# A helical minibinder against a YdhG-like protein

A methionine sits on the exposed face of a helix in the YdhG-like domain-containing protein from Campylobacterota, with glutamates around it and leucines farther along. This face is the site addressed by a 77-residue minibinder. All structures and changes in binding described here come from computation, not from measurement.

Target sequence: MQYDLDMKGEFSDIFKKIRDILLSYPEIKELKNAKQTSYSDKYGVIIMMRPKGKHYVLAFGKGYKLADKYPVLGGSGKIVRHLYFKSADEVDEQLIRELIEESFVLGMEAYELKKLRCSLKVNYLKS

Starting binder: MEKETLEFLKQIVDGVKKFPADKEQKYMLKAIYHILKKDLPEMTKEQREEVLEQLKKVVKGRYPEEMKKIEKLLREN

The two are predicted to dock like this:
């Protein structure tokens, strides 16, 4: 599992620091596979972690919806955006917590308020 | 009160009420703000005050920063 490699690898200090922040949220479940360590709330995966080249990567599953507010997020894909780290000193705990919590908000918006979004669209078009 | 407006008010209030008083109500208020800011529906002044009053009843003084943002949005637009 990539988790086992990251716990003992060259990016272990970055992985552990971000992992401690993530697991401070009781809403989050940790999921492991051969590719990456993933973190989900009850609406799905929000964050994934793995090494890439000389960096440790923190990927955001709803990154496209975060990008306008957080221009620091990199990547040009349709959905996923990234943060890249070379050292644990680059981990901004306040920023990471904001991104985690905004990911929770996006899940609630999409899943719990889906009916409201549809209602607003219908009413706007009828007027 | 029109049927469509009543259903809209009910959906907002029920969305917050669904979660007991913990951080999930806070996140739900933030989600409601995001939807309203993007697509603020036409509402009378009376309807806007009714939404605010019902939300205040549900949150019971909790999450004042989130409530202030919704309040400003509904009263200034």
């Amino acid at each position: 599992m990539q988790y086992d490699l990251d716990m003992k690898g060259e990016f272990s200090d970055i992985f552990k620091k971000i992992r401690d922040i993530l697991l401070s949220y009781p809403e989050i479940k940790e999921l492991k596979n051969a590719k990456q360590t993933s973190y989900s709330d009850k609406y799905g995966v929000i964050i994934m972690m793995r090494p890439k080249g000389k960096h440790y990567v923190l990927a955001f599953g709803k990154g496209y919806k975060l990008a306008d507010k957080y221009p620091v997020l990199g990547g040009s894909g349709k959905i996923v955006r990234h943060l890249y780290f070379k050292s644990a000193d680059e981990v901004d705990e306040q920023l990471i917590r904001e991104l985690i919590e905004e990911s929770f908000v996006l899940g609630m918006e999409a899943y719990e308020l889906k009916k409201l979004r549809c209602s607003l669209k219908v009413n706007y078009l009828k007027s | 009160m029109e049927k469509e407006t009543l259903e809209f008010l009910k959906q907002i209030v029920d969305g917050v009420k669904k979660f007991p008083a913990d951080k999930e109500q806070k996140y739900m208020l933030k989600a409601i703000y995001h939807i309203l800011k993007k697509d603020l529906p036409e509402m009378t002044k009376e309807q806007r005050e009714e939404v605010l009053e019902q939300l205040k009843k549900v949150v019971k003084g909790r999450y004042p920063e989130e409530m202030k943002k919704i309040e400003k949005l509904l009263r200034e637009n």

Initially, the binder's second helix lays Tyr27, Met28 and Ala31 against that methionine, target Met108, while Phe8 and Ile12 of its first helix meet target Leu116. Edits always refer to the binder, and each variant is made from, and compared with, the incumbent, the best design so far.

(1) The variant with K23R, E24Q and D39N ranks better. Binder Lys23 has no lasting contact, whereas Arg23 lies against target Pro26 and pairs with target Glu27. Gln24 keeps its hold on target Met108 but gives up a salt bridge to target Lys42, and Asn39 settles against target Leu120. Binder Lys38 gains a bridge to target Glu109 as Lys30 loses one to target Glu102. Removing two negative charges plausibly suits this acidic face. All three edits are carried forward.

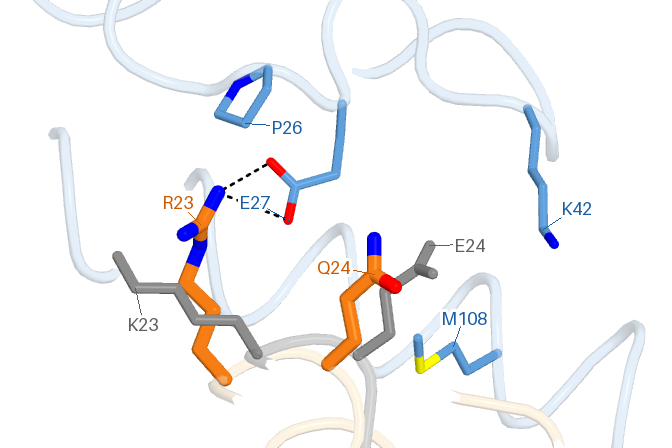
E24Q and K23R near target Pro26, Glu27, Lys42 and Met108, with old side chains gray, new ones orange and target residues blue. Dashes in these pictures mark polar contacts in a single prediction; some don't hold up in repeat predictions, and the text doesn't count them.

(2) For F8E, M28G and E42K, the predicted effect is negative. Binder Phe8 spans target Leu116 and Leu120, but Glu8 reaches only the former. Gly28 merely grazes target Met108, where methionine also covers Glu112 and Leu113, and binder Lys42 abandons target Tyr124. The binder shifts, and the loss of nonpolar cover is a likely cost.

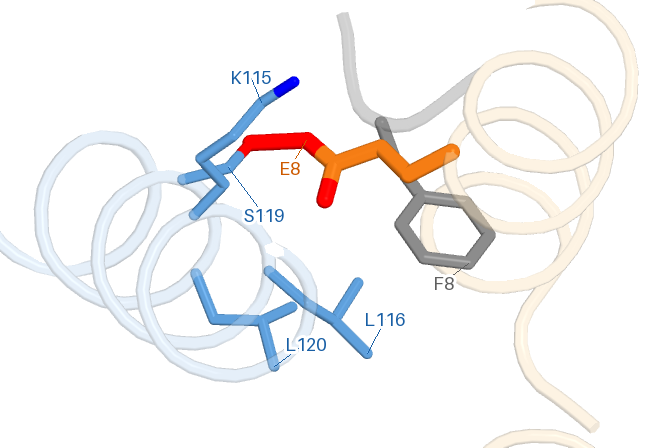
F8E beside target Lys115, Leu116, Ser119 and Leu120.

(3) With K18L, Y27A and M28I, the design ranks far worse. No reliable bound arrangement emerges, so only the old contacts can guide interpretation. Leucine cannot reproduce binder Lys18's salt bridge to target Glu112, and alanine lacks the ring that spreads over target Glu101, Phe104, Val105 and Met108.

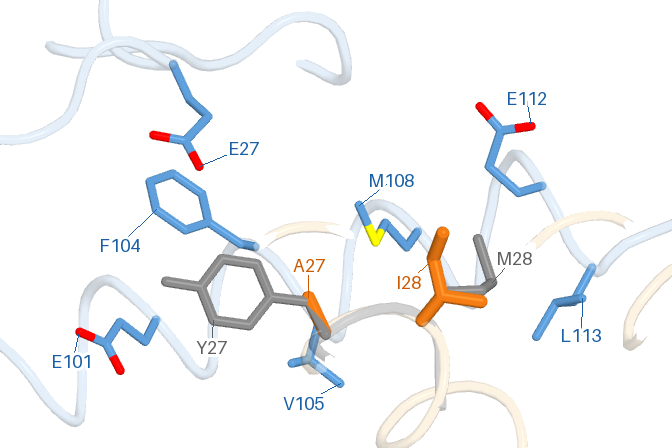
Y27A and M28I, overlaid on the incumbent's pose, near target Phe104, Val105, Met108 and Leu113.

(4) Combining Y27F, A31K and K38E is expected to hurt greatly, and leaves the binder's placement uncertain. Binder position 27 loses its hydroxyl, and a long lysine replaces the methyl group facing target Met108 and Glu109. Glu38 would also present a negative charge to its former salt-bridge partner, target Glu109. Any of these could contribute.

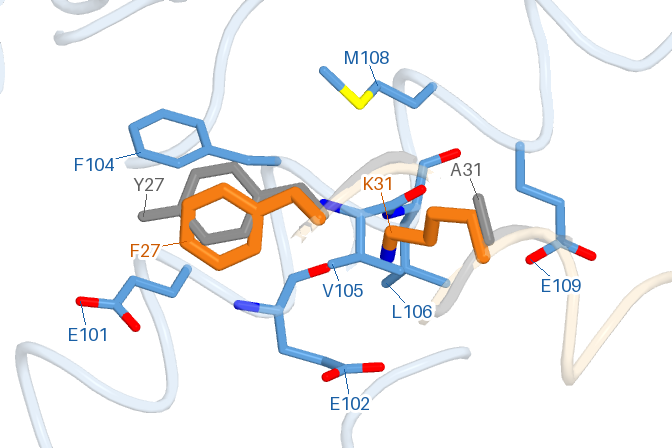
Y27F and A31K, overlaid on the incumbent's pose, near target Glu101, Phe104, Met108 and Glu109.

(5) The edits Q11W, R23K and K38H are predicted to be strongly deleterious, with no dependable model of the complex. A bulky indole replaces the glutamine beside target Leu116. The other two edits alter the binder's partners for target Glu27 and Glu109, and histidine, short and mostly uncharged, is probably a poor substitute for lysine.

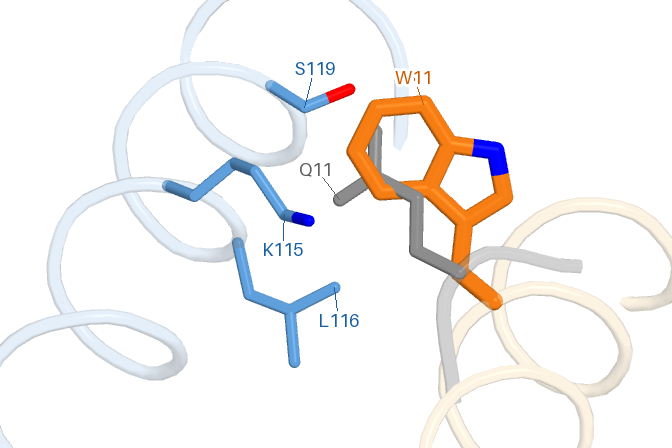
Q11W beside target Lys115, Leu116 and Ser119.

(6) With F8M, K17P and H34R, the modelled interaction gets much stronger. Binder His34 offers a hydrogen bond to target Glu109; Arg34 bridges both Glu102 and Glu109 while lying across Val105. Its long stem and broad, charged tip seem well matched to two acids flanking a nonpolar residue. Met8 keeps target Leu116 and trades Leu120 for Lys115, while Pro17 makes no lasting contact. The binder repositions, gaining a hydrogen bond from its Tyr27 to target Glu101 and losing the bridge from its Lys18 to target Glu112. The credit cannot be divided, and all three edits join the incumbent.

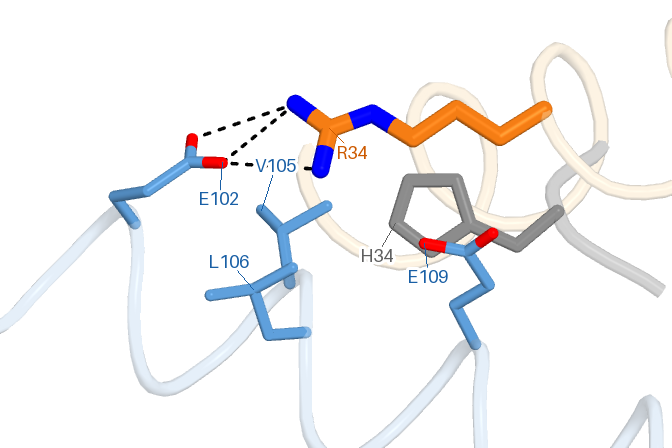
H34R among target Glu102, Val105, Leu106 and Glu109.

(7) The combination Y27V, K30F and R34S ranks far worse, and cannot be placed with confidence. Valine cannot hydrogen-bond to target Glu101, and serine cannot span Glu102 and Glu109. All three original binder residues also touch target Val105, so its entire surroundings change at once.

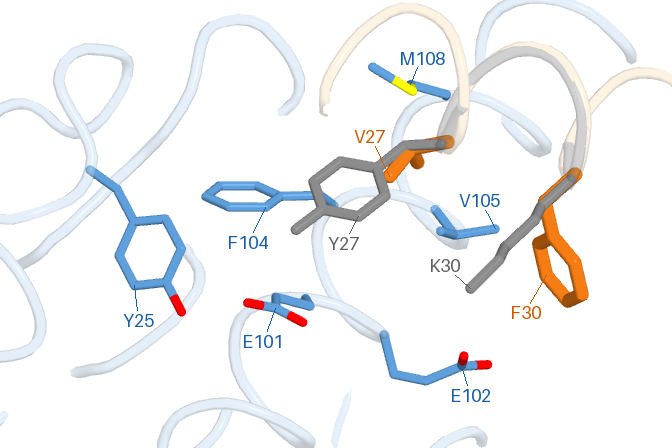
Y27V and K30F, overlaid on the incumbent's pose, near target Glu101, Phe104, Val105 and Met108.

(8) F19V, R23M and K38Y have a large negative predicted effect. Binder Val19 no longer holds target Met108, Met23 leaves target Tyr25 and Glu27, and Tyr38 only brushes target Glu109. Two salt bridges disappear, as does the hydrogen bond to target Glu101, suggesting that uncharged replacements serve these acids poorly.

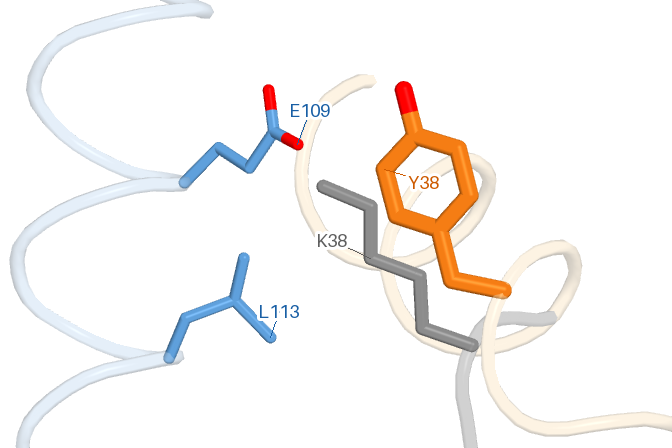
K38Y beside target Glu109 and Leu113.

(9) Introducing E4N, I12Y and F19W makes the modelled interaction much weaker, and no trustworthy pose results. In the incumbent, binder Ile12 rests on target Glu112 and Leu116, Phe19 on target Met108, and Glu4 on target Asn123. The two enlarged side chains may not fit.

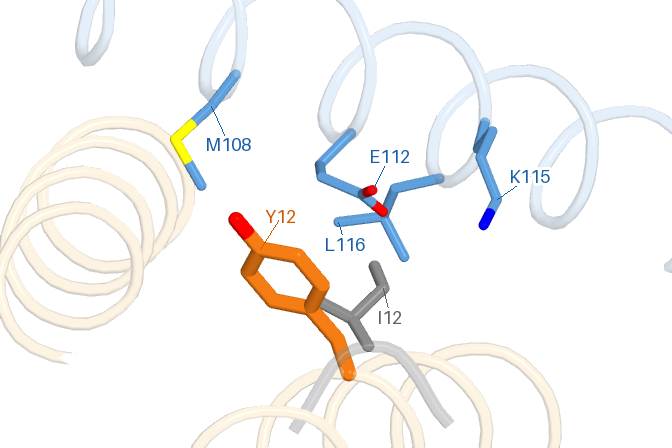
I12Y near target Met108, Glu112, Lys115 and Leu116.

(10) Together, Q24E, Y27K and M28V are expected to hurt severely; the binding geometry is unresolved. Binder Glu24 would put an acid beside target Glu27. Lysine could in principle pair with target Glu101 but lacks tyrosine's flat surface, and valine has less reach than methionine toward target Met108 and Glu112.

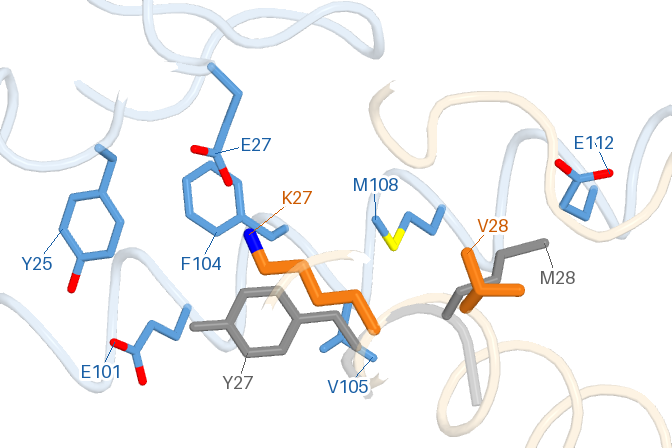
Y27K and M28V, overlaid on the incumbent's pose, near target Glu101, Phe104, Met108 and Glu112.

(11) A variant carrying E4K, I12V and A31L ranks far worse. Binder Leu31 touches the same target Met108 and Glu109 as alanine, but the pose moves and the hydrogen bond to target Glu101 breaks. Val12 loses target Glu112, and Lys4 moves from target Asn123 to Val122. Extra bulk at binder position 31 may push the helices out of register.

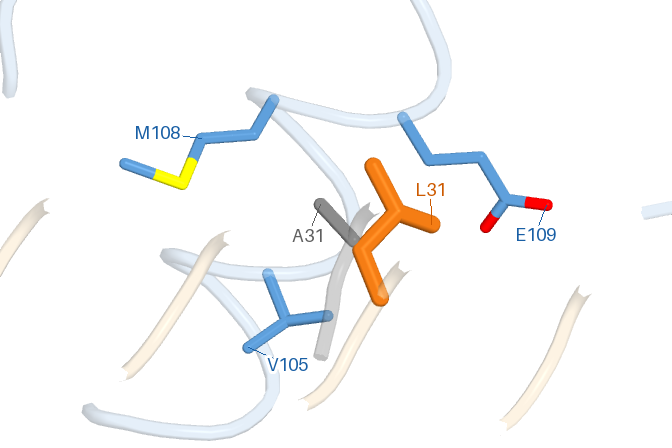
A31L against target Val105, Met108 and Glu109.

(12) The predicted effect of F19E, M28F and I35A is strongly negative. Binder Glu19 and Phe28 both lose target Met108, and Ala35 retains target Glu112 and Leu113 but not Glu109. Several contacts of the binder's first helix go too. Uncovering the target methionine is a plausible part of the cost.

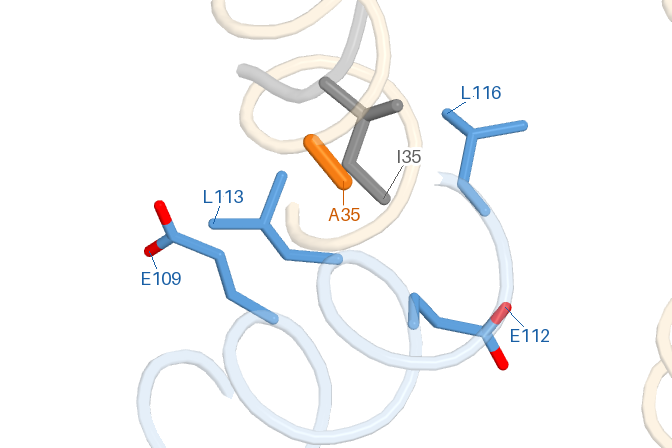
I35A near target Glu109, Glu112, Leu113 and Leu116.

(13) L9E, R34V and I35M are predicted to be highly deleterious, yielding no convincing complex. Valine cannot form binder Arg34's two salt bridges, and Glu9 brings charge to a position that skims target Leu116. Methionine also replaces the branched isoleucine lying on target Glu109, Glu112 and Leu113.

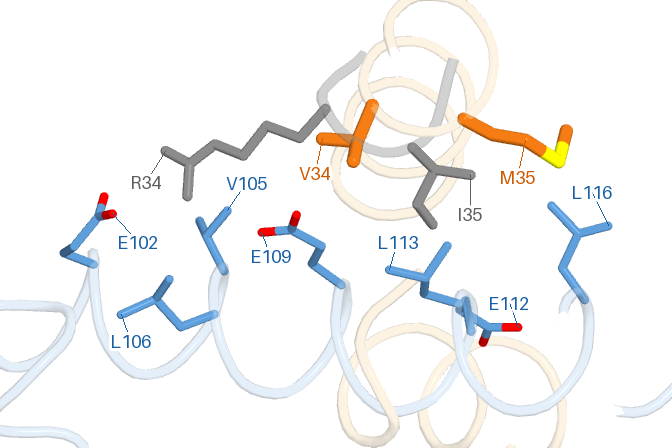
I35M and R34V, overlaid on the incumbent's pose, near target Glu102, Glu109, Glu112 and Leu113.

(14) The set E2Q, E4Y and Y27H is predicted to be roughly neutral. Binder His27 loses target Phe104 but preserves the hydrogen bond to Glu101 and the contacts with Val105 and Met108. Gln2 remains marginal, and Tyr4 meets target Ser119 instead of Asn123. A ring that can donate a hydrogen bond appears to be what binder position 27 needs. The incumbent is retained.

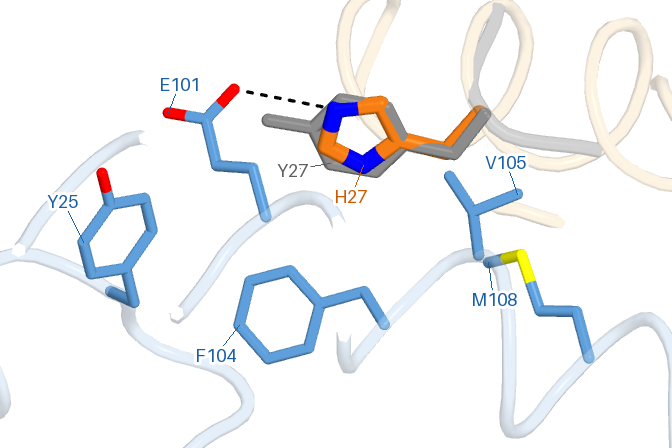
Y27H among target Glu101, Phe104, Val105 and Met108.

(15) With T5V, A31V and R34K, the modelled interaction weakens sharply. Binder Lys34 keeps both salt bridges but leaves target Val105, and Val5 exchanges target Leu116 for Ser119. Val31 adds contacts with target Val105 and Glu112, yet binder Ile35 loses target Glu109 and Glu112, and the bond to target Glu101 breaks. The larger residue may gain contacts at its neighbors' expense.

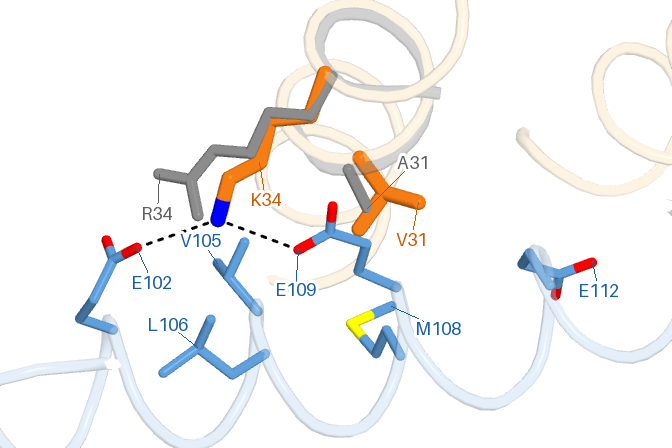
R34K and A31V near target Glu102, Val105, Met108 and Glu109.

(16) Making E4L, R23Y and K30H is expected to hurt considerably. Binder Tyr23 reduces the salt bridge with target Glu27 to a hydrogen bond and leaves target Tyr25. His30 still touches target Val105, while Leu4 makes only glancing contacts and the first helix loses several others. Removing two positive charges may matter on so acidic a surface.

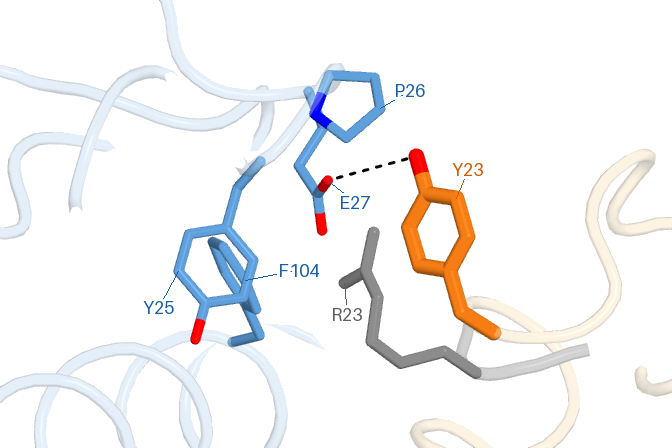
R23Y beside target Tyr25, Pro26, Glu27 and Phe104.

(17) The design bearing I12R, Y27I and A31F ranks far worse and has no well-defined bound position. Isoleucine offers target Glu101 no hydrogen bond, and phenylalanine probably crowds target Met108 and Glu109. Binder Arg12 would also bring charge next to target Leu116.

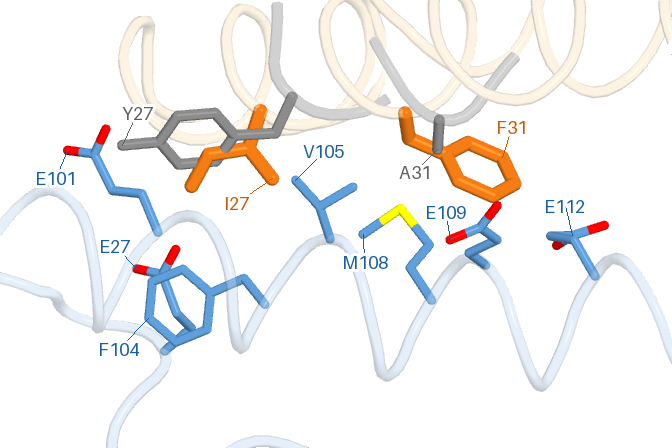
Y27I and A31F, overlaid on the incumbent's pose, near target Glu101, Val105, Met108 and Glu109.

(18) For M28A, Y63F and R75K, the modelled interaction gets weaker. Binder positions 63 and 75 have no persistent target contact before or after, which points to M28A without proving it responsible. Alanine scarcely reaches target Met108 and loses Glu112, and the hydrogen bond to target Glu101 also lapses.

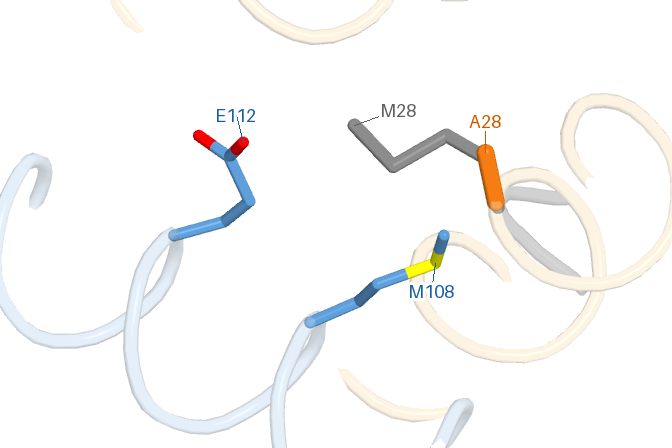
M28A beside target Met108 and Glu112.

(19) I12L, A31L and R34K are predicted to be very deleterious. Binder Leu12 loses target Glu112, and Lys34 keeps its two bridges but no longer lies against target Val105 or Glu109. As in variant 11, Leu31 accompanies a displaced pose and loss of the bond to target Glu101, consistent with too little room at this position.

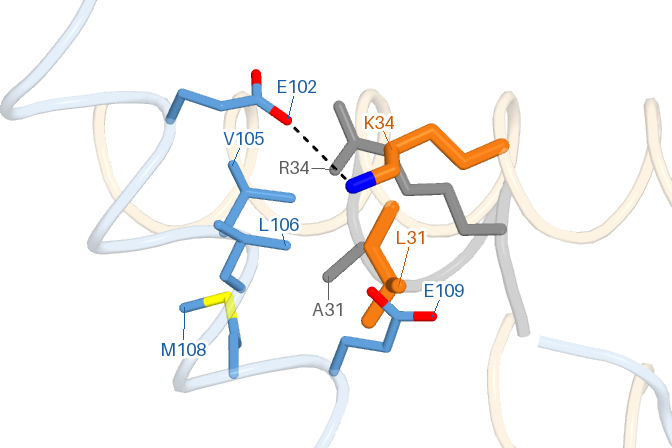
R34K and A31L near target Glu102, Val105, Met108 and Glu109.

The best design overall is variant 6, which carries F8M, K17P, K23R, E24Q, H34R and D39N. It ranks far better than the start, and its interface is predicted with confidence.

Final binder: MEKETLEMLKQIVDGVPKFPADRQQKYMLKAIYRILKKNLPEMTKEQREEVLEQLKKVVKGRYPEEMKKIEKLLREN

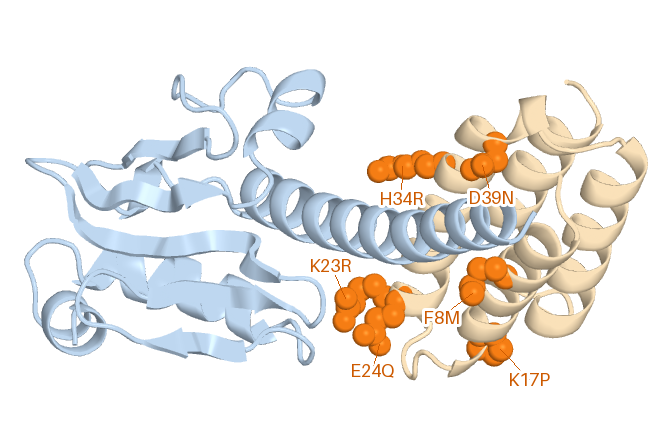
The final complex, with the target pale blue, the binder pale orange and side chains that differ from the start as orange spheres.

Because edits always come in threes, the preferences at single positions remain inferences. The predictions favor nonpolar cover for the target's exposed helix: binder Phe19 and Met28 on Met108, Ile35 on Leu113, and Met8 and Ile12 on Leu116. Binder position 27 appears to need a ring with a hydrogen-bond donor, tyrosine or histidine, to cover target Val105 and Met108 and engage Glu101. Position 31 is best left as alanine, since every variant enlarging it ranks far worse.

Around this core, the predictions favor long, positive side chains: binder Arg23 for target Glu27, Arg34 for target Glu102 and Glu109, and Lys38 for target Glu109. They argue against neutralizing or reversing those charges, shortening or branching Met28, enlarging Ala31, and placing acids against the target's leucines or methionine.